A minibinder for Phytophthora 5-hydroxyisourate hydrolase

The target was 5-hydroxyisourate hydrolase from Phytophthora, possibly a single domain of it: MYKSPVTSHVLDTSRGCPAGNVHVELQFLQGGDWLRVNGGRTNDDGRVTNDLVPETSTFGQGTYRMVFHTKEYFDATGVAEYFYPEVTIAFIVKDPTQHFHVPLLINPFGYSTGGNDF

The starting design was a 72-residue minibinder: GRIIPVDVEVGGLELTLYVLETTDGEFEAFIEYFGHVKEFEDSEVSFEEDGDRVRVTIPDLDIDVTVRIRRQ

Folding the sequences together gives this model.
């Protein structure tokens, strides 16, 4: 069974819960332009369950970015004040046979992320 | 689901471990350090649930902590 080589997981540390229904988009840098690869939404556990790299797509070396539409999430969850309308995280794919997981912890005035560091 | 933050010590540094209880009643773990995040794979972390507590073990980081899971 096909599994997307790019995955993500979003947690809301200000509410102490997974960040559900966050709109997430994966893009690829080609010729100075960001081309959409795919998008999806996090589930109730904060995971993007659809394939951010569809089976029909070519997944190659290059620079990608994840765009997390955090304004929509904060508005929908009733947050009155927040600083980041979106969180954009670029990353490099050198070996497209590997798995690339991009976790994100968010709160209204901050975020943190990291690649495969440990 | 919900997330329980826990202060842990790794190599002399005080870091935050986040324990997630999923909608299916499973457990997952994340660690945050200086603005960086790692989500642990199933092979890297163990969970032992006993009543309202869960023991979380991450051998590579010498983490062995017990956290209280409040339900309802």
């Amino acid at each position: 069974m096909y599994k997307s080589p790019v995955t993500s997981h979003v947690l809301d540390t200000s509410r102490g819960c997974p960040a559900g229904n966050v709109h997430v988009e994966l893009q690829f840098l080609q010729g100075g332009d960001w081309l959409r690869v795919n998008g999806g939404r996090t589930n109730d556990d904060g995971r993007v369950t659809n394939d951010l790299v569809p089976e029909t797509s070519t997944f190659g070396q290059g620079t990608y970015r994840m765009v997390f539409h955090t304004k929509e999430y904060f508005d929908a969850t009733g947050v009155a004040e927040y600083f980041y309308p979106e969180v954009t995280i670029a990353f490099i794919v050198k070996d497209p046979t590997q798995h690339f997981h991009v976790p994100l912890l968010i709160n209204p005035f901050g975020y943190s992320t990291g690649g495969n560091d440990f | 689901g919900r997330i329980i933050p826990v202060d842990v010590e790794v190599g002399g540094l005080e870091l935050t471990l986040y324990v997630l209880e999923t909608t299916d009643g499973e457990f997952e773990a994340f660690i945050e350090y200086f603005g960086h995040v790692k989500e642990f794979e199933d092979s890297e972390v163990s969970f032992e649930e006993d009543g309202d507590r869960v023991r979380v073990t991450i051998p590579d980081l010498d983490i062995d902590v017990t956290v209280r899971i409040r339900r309802q």

Every structure and outcome described here was computed, and none was measured.

The first variant combined T23S, F30L and V37Y, and it scored far below the starting design, which remained the incumbent. No reliable binding mode emerged. Originally, the binder's loop residue Thr23 hydrogen-bonded to target Asp45, Phe30 on strand 3 covered target His9 and Leu11, and Val37 on strand 4 nestled among target Pro103, Leu105, Ser112 and Thr113. Tyrosine may have been too large for that recess, though the other substitutions also removed nonpolar surface.

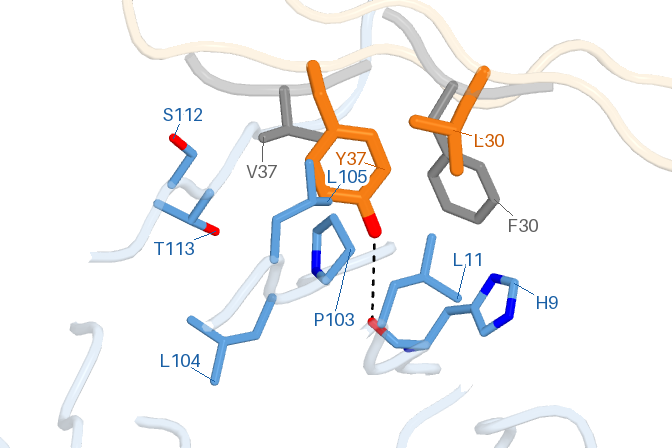
V37Y and F30L near target His9, Leu11, Pro103 and Leu105, with old side chains in gray, new ones in orange and target residues in blue. The close-ups each come from a single predicted structure, whose polar contacts are dashed; the text goes by what most predictions agree on, which may be fewer bonds.

With I3D, Y18M and E44W, computed binding went down sharply, and the complex could not be modelled with confidence. Ile3, on the binder's first strand, had lain against target Leu11, Gly16, Cys17 and Pro18, a largely nonpolar surface where a carboxylate would be costly to bury. Binder Tyr18 on strand 2 had rested on target Thr13 and Leu105, whereas loop residue Glu44 had only grazed target Phe118.

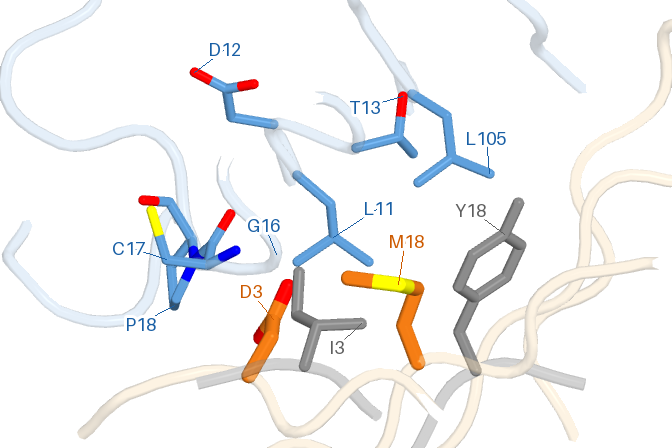
I3D and Y18M with target Leu11, Thr13, Gly16, Pro18 and Leu105.

E28P, E32A and E39K together gave what was expected to be a much weaker binder, with no dependable placement. Binder Glu28 on strand 3 and Glu39 on strand 4 had both formed salt bridges with target Arg47. Glu39 had also hydrogen-bonded to target His9 and His101, and binder Glu32 to target Ser112. Replacing acids with a lysine near the arginine, and putting proline in a strand, could each have done damage.

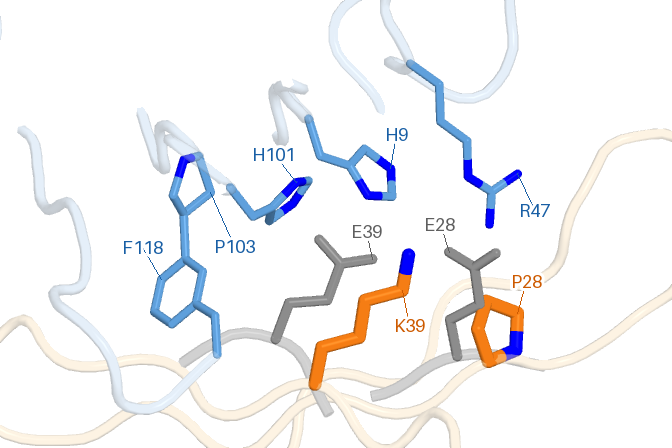
E39K and E28P with target His9, Arg47 and His101.

Next came E28N, E32R and V37N, which scored far below the incumbent and left the binder's position uncertain. Asparagine at binder position 28 could not reproduce the salt bridge to target Arg47, and at 37 it offered an amide to target Pro103 and Leu105. Arginine also reversed the charge of the residue that had bonded to target Ser112. Their separate costs were unresolved.

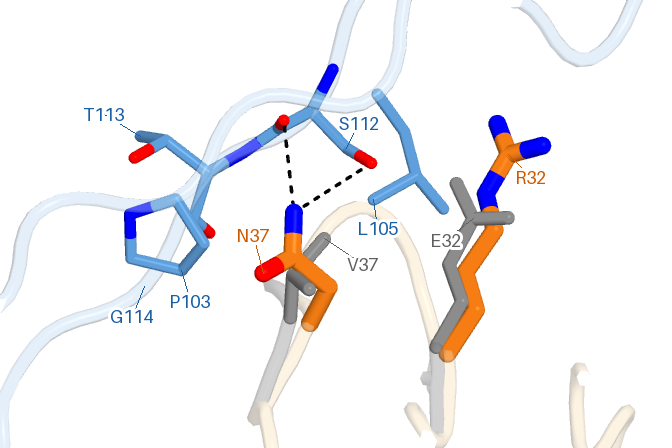
V37N and E32R beside target Pro103, Leu105, Ser112 and Thr113.

H36N was paired with L61K, and computed binding went up, making this variant the incumbent. Binder position 36, on strand 4, stayed peripheral, brushing target Thr113 and Gly114 instead of Thr113 and Asp117. In a binder loop, Lys61 lay against target Phe118 as leucine had, and binder Val10 and Leu15 now reached that ring too. Fuller enclosure of this terminal phenylalanine may have helped, but neither substitution was tested alone.

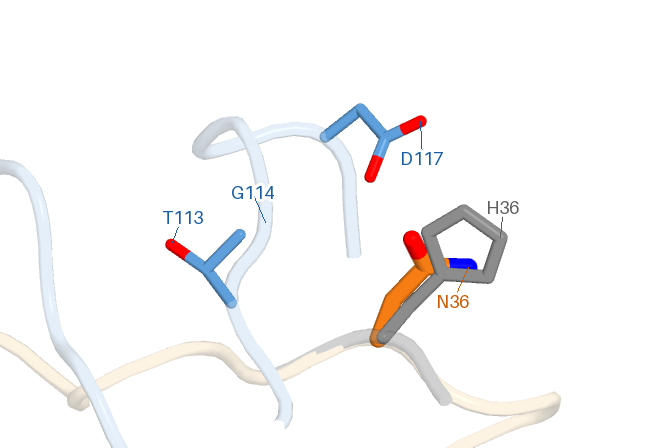
H36N beside target Thr113, Gly114 and Asp117.

A variant carrying R2A and F30Y scored far below the new incumbent. Binder Arg2, on strand 1, had made only glancing contact with target Gly16 and Pro18. Binder Tyr30 still covered target His9 and Leu11 and added a hydrogen bond to the histidine, but binder Glu39 no longer lay snugly against His9. The hydroxyl may have disturbed this polar cluster, although a cost from losing the arginine could not be excluded.

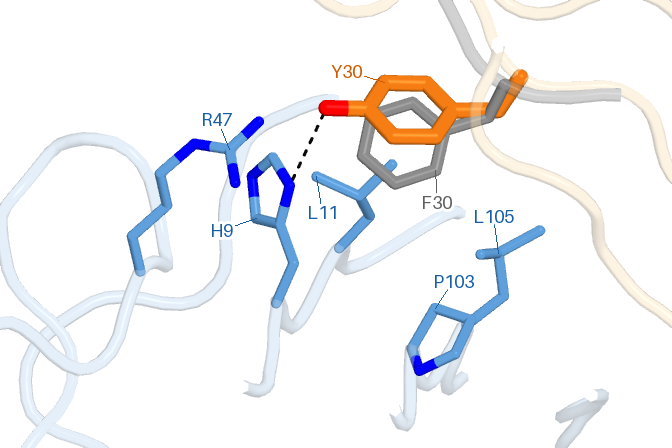
F30Y with target His9, Leu11 and Arg47.

Computed binding went down with I3L and T22D. Binder Leu3 kept the backbone hydrogen bond to target Gly16 but lost touch with Pro18, and binder Val10 left target Phe118. On strand 2, binder Thr22 had rested against target Asp45, so aspartate there brought two negative charges together. That repulsion was the likelier liability.

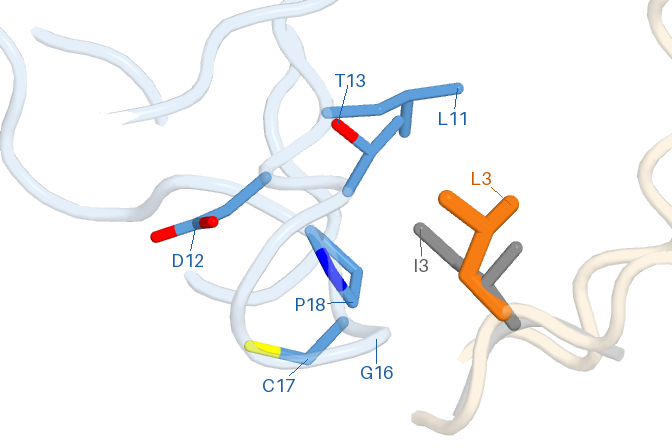
I3L with target Leu11, Gly16, Cys17 and Pro18.

Combining I3L with I31L left computed binding essentially unchanged, and the incumbent stayed. Binder Leu3 exchanged target Pro18 for Thr13, while Leu31 on strand 3 met target Phe118 as isoleucine had. Contacts elsewhere were both gained and lost: binder Leu13 reached target Phe118, for instance, while binder Lys38 left it. These conservative changes seemed to redistribute the packing without improving it.

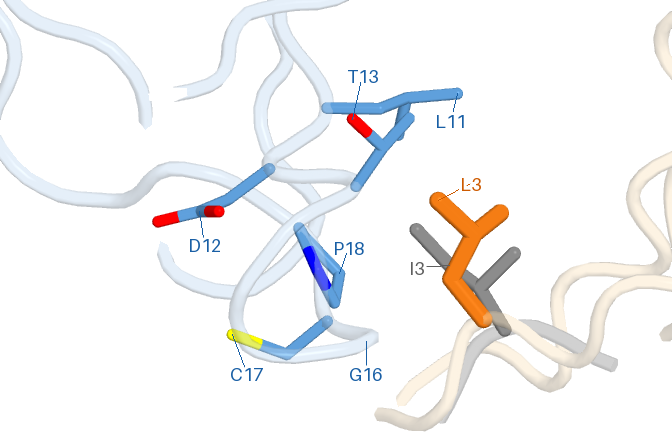
I3L with target Leu11, Thr13, Gly16 and Pro18.

The variant with I31V and E39D was expected to be a weaker binder. Binder Val31 still touched target Phe118, and Asp39 retained the bonds to target His9, His101 and Arg47. Farther away, binder Tyr18 lost its hold on target Thr13 and Leu105, while binder Phe30 and Glu32 gained contact with Leu105. The shorter side chains may have preserved their partners by shifting the whole binder.

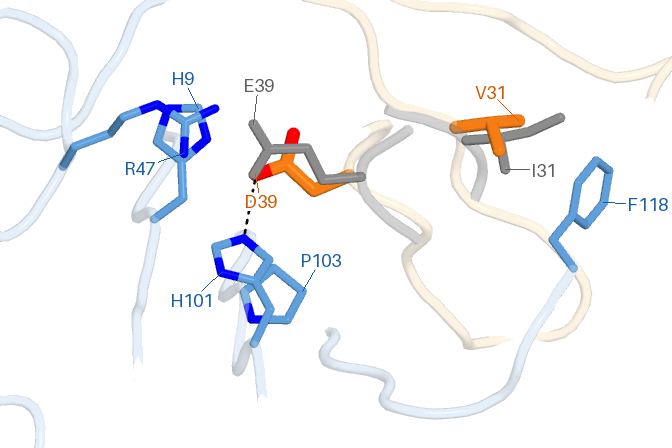
E39D and I31V with target His9, Arg47, His101 and Phe118.

L20F, T23I and K38N brought a large fall in computed binding. On strand 2, binder Phe20 extended beyond leucine's partner, target Pro18, to Asp45. Binder Ile23 kept its backbone bond to that aspartate but lacked the hydroxyl for threonine's side-chain bond. On strand 4, binder Asn38 traded a hydrogen bond to target Asn116 for one to the Phe118 backbone. Surrounding the target's Asp45 with nonpolar groups was a plausible cause.

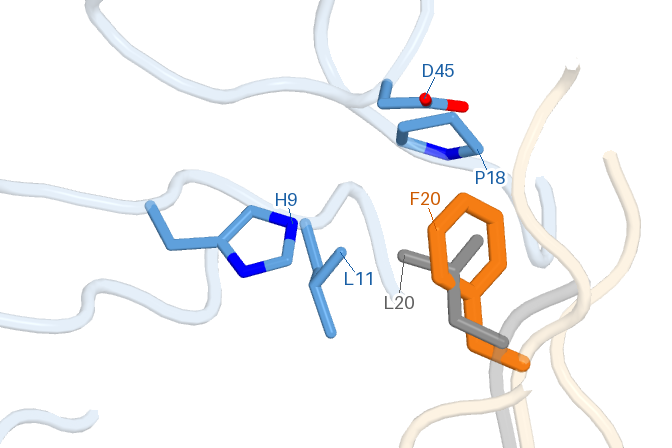
L20F with target Pro18 and Asp45.

V10A, K38R and D62N scored about level with the incumbent and were not adopted. Binder Ala10, on strand 1, scarcely reached target Phe118, whereas Arg38 kept the hydrogen bond to target Asn116 and added one to the Phe118 backbone. Binder position 62 had no lasting target contact before or after. Either the loss and gain offset each other, or neither mattered much.

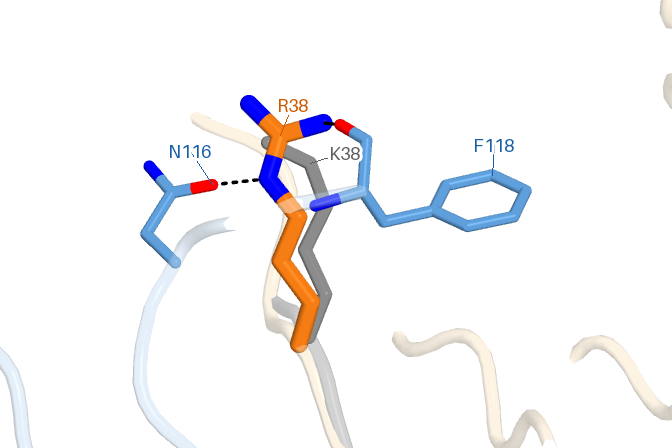
K38R with target Asn116 and Phe118.

After V37L and E41Y, the design was expected to be a far weaker binder. Binder Leu37 kept valine's partners and also reached target Leu104, while loop residue Tyr41 hydrogen-bonded to target Asn116, which glutamate had merely skimmed. Binder Ile3 lost target Pro18. The contacts offered little explanation for so large a drop, though leucine may have crowded a site suited to valine.

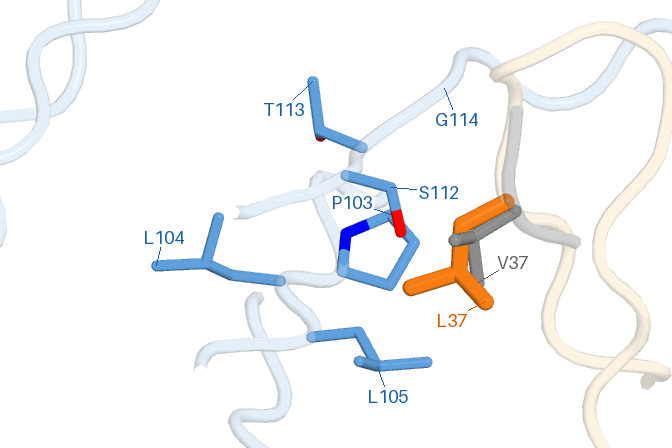
V37L among target Pro103, Leu104, Leu105, Ser112 and Thr113.

The combination of Y18W, V37D and K61L scored far below the incumbent and yielded no trustworthy complex. It enlarged the binder's ring facing target Thr13 and Leu105 and restored leucine beside target Phe118. It also placed a charge where binder Val37 had met target Pro103 and Leu105, chemically the most suspect change.

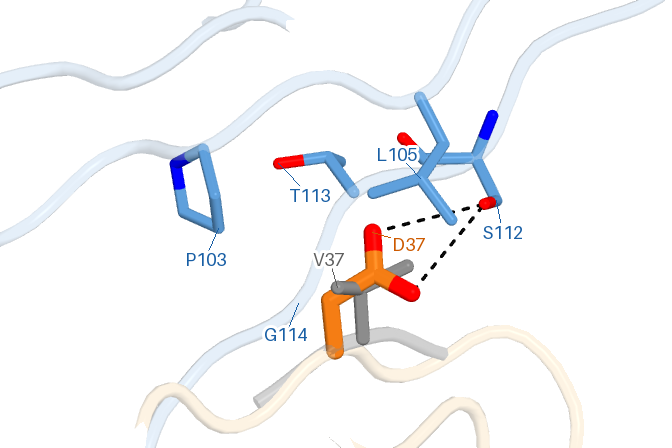
V37D with target Pro103, Leu105, Ser112 and Thr113.

With L13R, Y18W and R71Q, computed binding went up, and this variant became the incumbent. Binder positions 13 and 71 had no persistent target contacts in either form. Trp18 took over tyrosine's place on target Thr13 and Leu105. Binder Ile3 moved from target Pro18 to Thr13, and binder Val10 left target Phe118. The broader indole probably covered this patch better, though the other substitutions could have contributed indirectly.

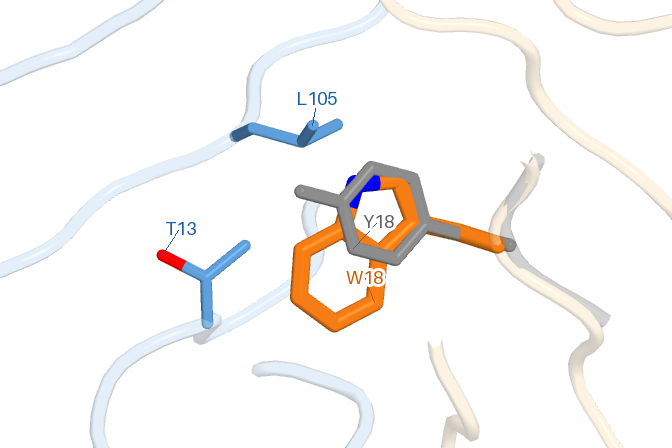
Y18W with target Thr13 and Leu105.

I3L, K38V and V56A scored below this incumbent. Binder Leu3 kept isoleucine's partners, Val38 still touched target Phe118, and position 56 on strand 6 stayed clear of the target. The contacts did not explain the decline; the loss of a positive charge near the target's C terminus, or looser packing within the binder, might have.

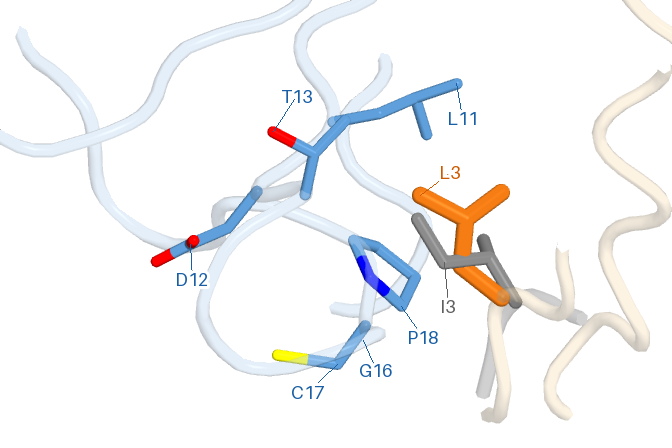
I3L beside target Leu11, Thr13, Gly16 and Cys17.

When W18Y accompanied K38V, computed binding went down steeply. Binder Val38 again stayed against target Phe118, but Tyr18 lost target Thr13 and only brushed Leu105. Binder Ile3 also lost Thr13, suggesting that the tryptophan had helped seat that edge of the interface.

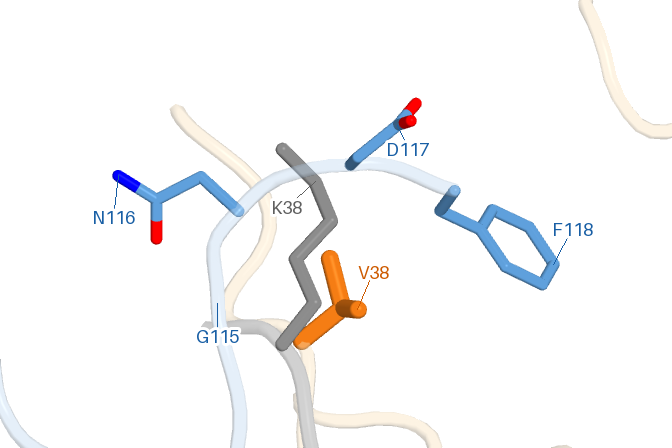
K38V beside target Asn116, Asp117 and Phe118.

Pairing W18Y with D50S also gave an expected weaker binder. Here binder Tyr18 kept both target Thr13 and Leu105, and position 50 on strand 5 made no sustained target contact. This supported a preference for the larger ring, without strictly isolating it.

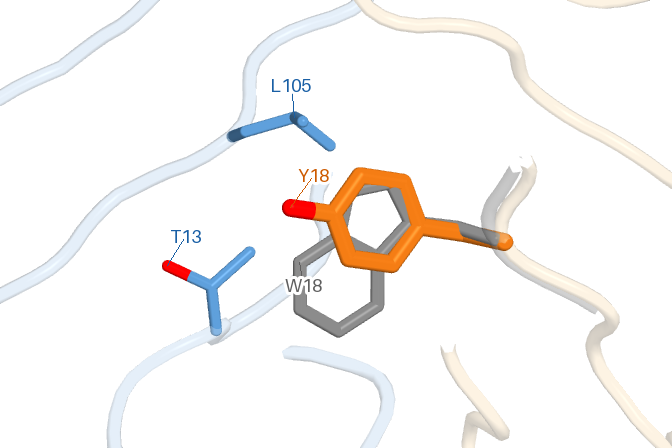
W18Y with target Thr13 and Leu105.

I3L and I31L were then applied to the Trp18 incumbent, and the variant scored below it. Both leucines retained their predecessors' partners, but binder Val37 lost target Ser112 and binder Phe40 lost target Phe118. The same pair had been neutral earlier, so the importance of side-chain branching apparently depended on the surrounding sequence.

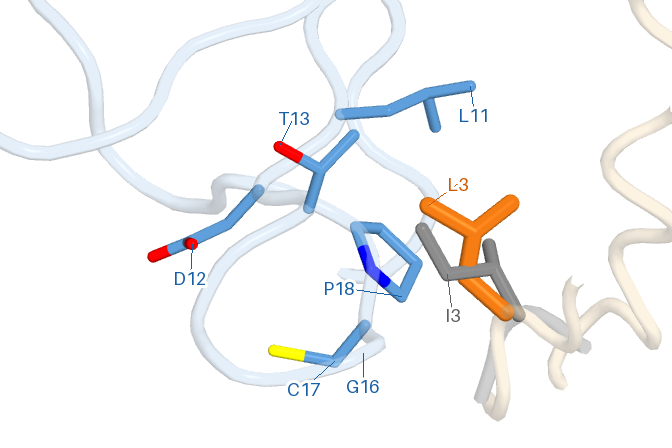
I3L near target Leu11, Thr13, Gly16 and Cys17.

G1R, W18H and V37Q sent computed binding far down. At the binder's N terminus, Arg1 settled against target Gly16, and Arg2 gained hydrogen bonds to the backbones of target Gly16 and Asp44. However, binder His18 made no stable target contact, Gln37 lost target Ser112, and Phe30 lost target His9. The new terminal bonds apparently could not compensate for more polar residues at the packing sites.

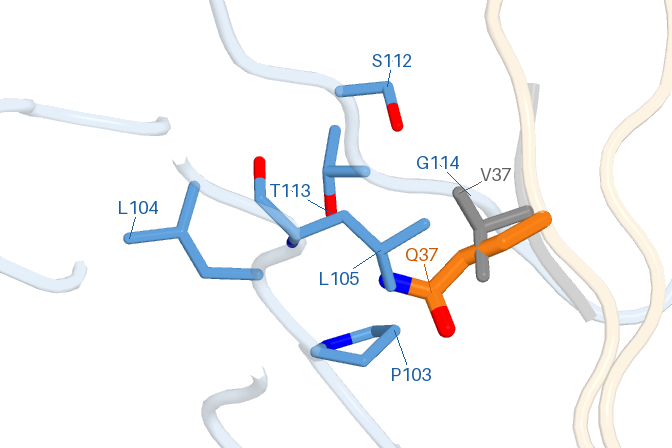
V37Q with target Pro103, Leu105, Ser112 and Thr113.

The best design overall therefore carried L13R, Y18W, H36N, L61K and R71Q. It had a confidently modelled interface and was expected to be a much stronger binder than the starting design: GRIIPVDVEVGGRELTLWVLETTDGEFEAFIEYFGNVKEFEDSEVSFEEDGDRVRVTIPDKDIDVTVRIRQQ

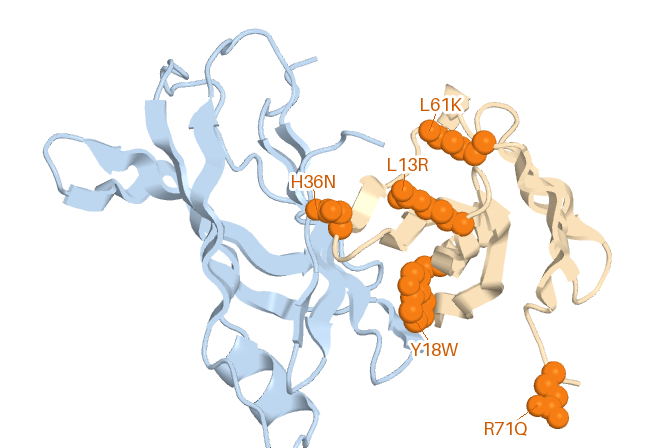
The final complex, with the target in pale blue, the binder in pale orange and side chains that differ from the start as orange spheres.

For this target, the predictions favored a binder secured by backbone hydrogen bonds from Ile3 to target Gly16 and from Val37 to target Thr113, with closely fitted nonpolar side chains between them. These were isoleucine at 3 and phenylalanine at 30 over target Leu11, leucine at 20 against target Pro18, tryptophan at 18 over target Thr13 and Leu105, and valine at 37 beside target Pro103. Every variant replacing Val37 scored far lower, although each carried other substitutions.

The favored polar arrangement kept binder Glu28 and Glu39 facing target Arg47, with Glu39 also bonding to target His9 and His101, and neutral threonines at 22 and 23 beside target Asp45. Target Phe118 was best enclosed by binder Leu15, Ile31, Tyr33 and Phe40, together with long, basic side chains at 38 and 61. The predictions argued against polar or larger residues at binder position 37, a smaller ring at 18, an acid at 3 or near target Asp45, and a positive charge facing target Arg47. An extra hydrogen bond was not in itself a sign of stronger predicted binding.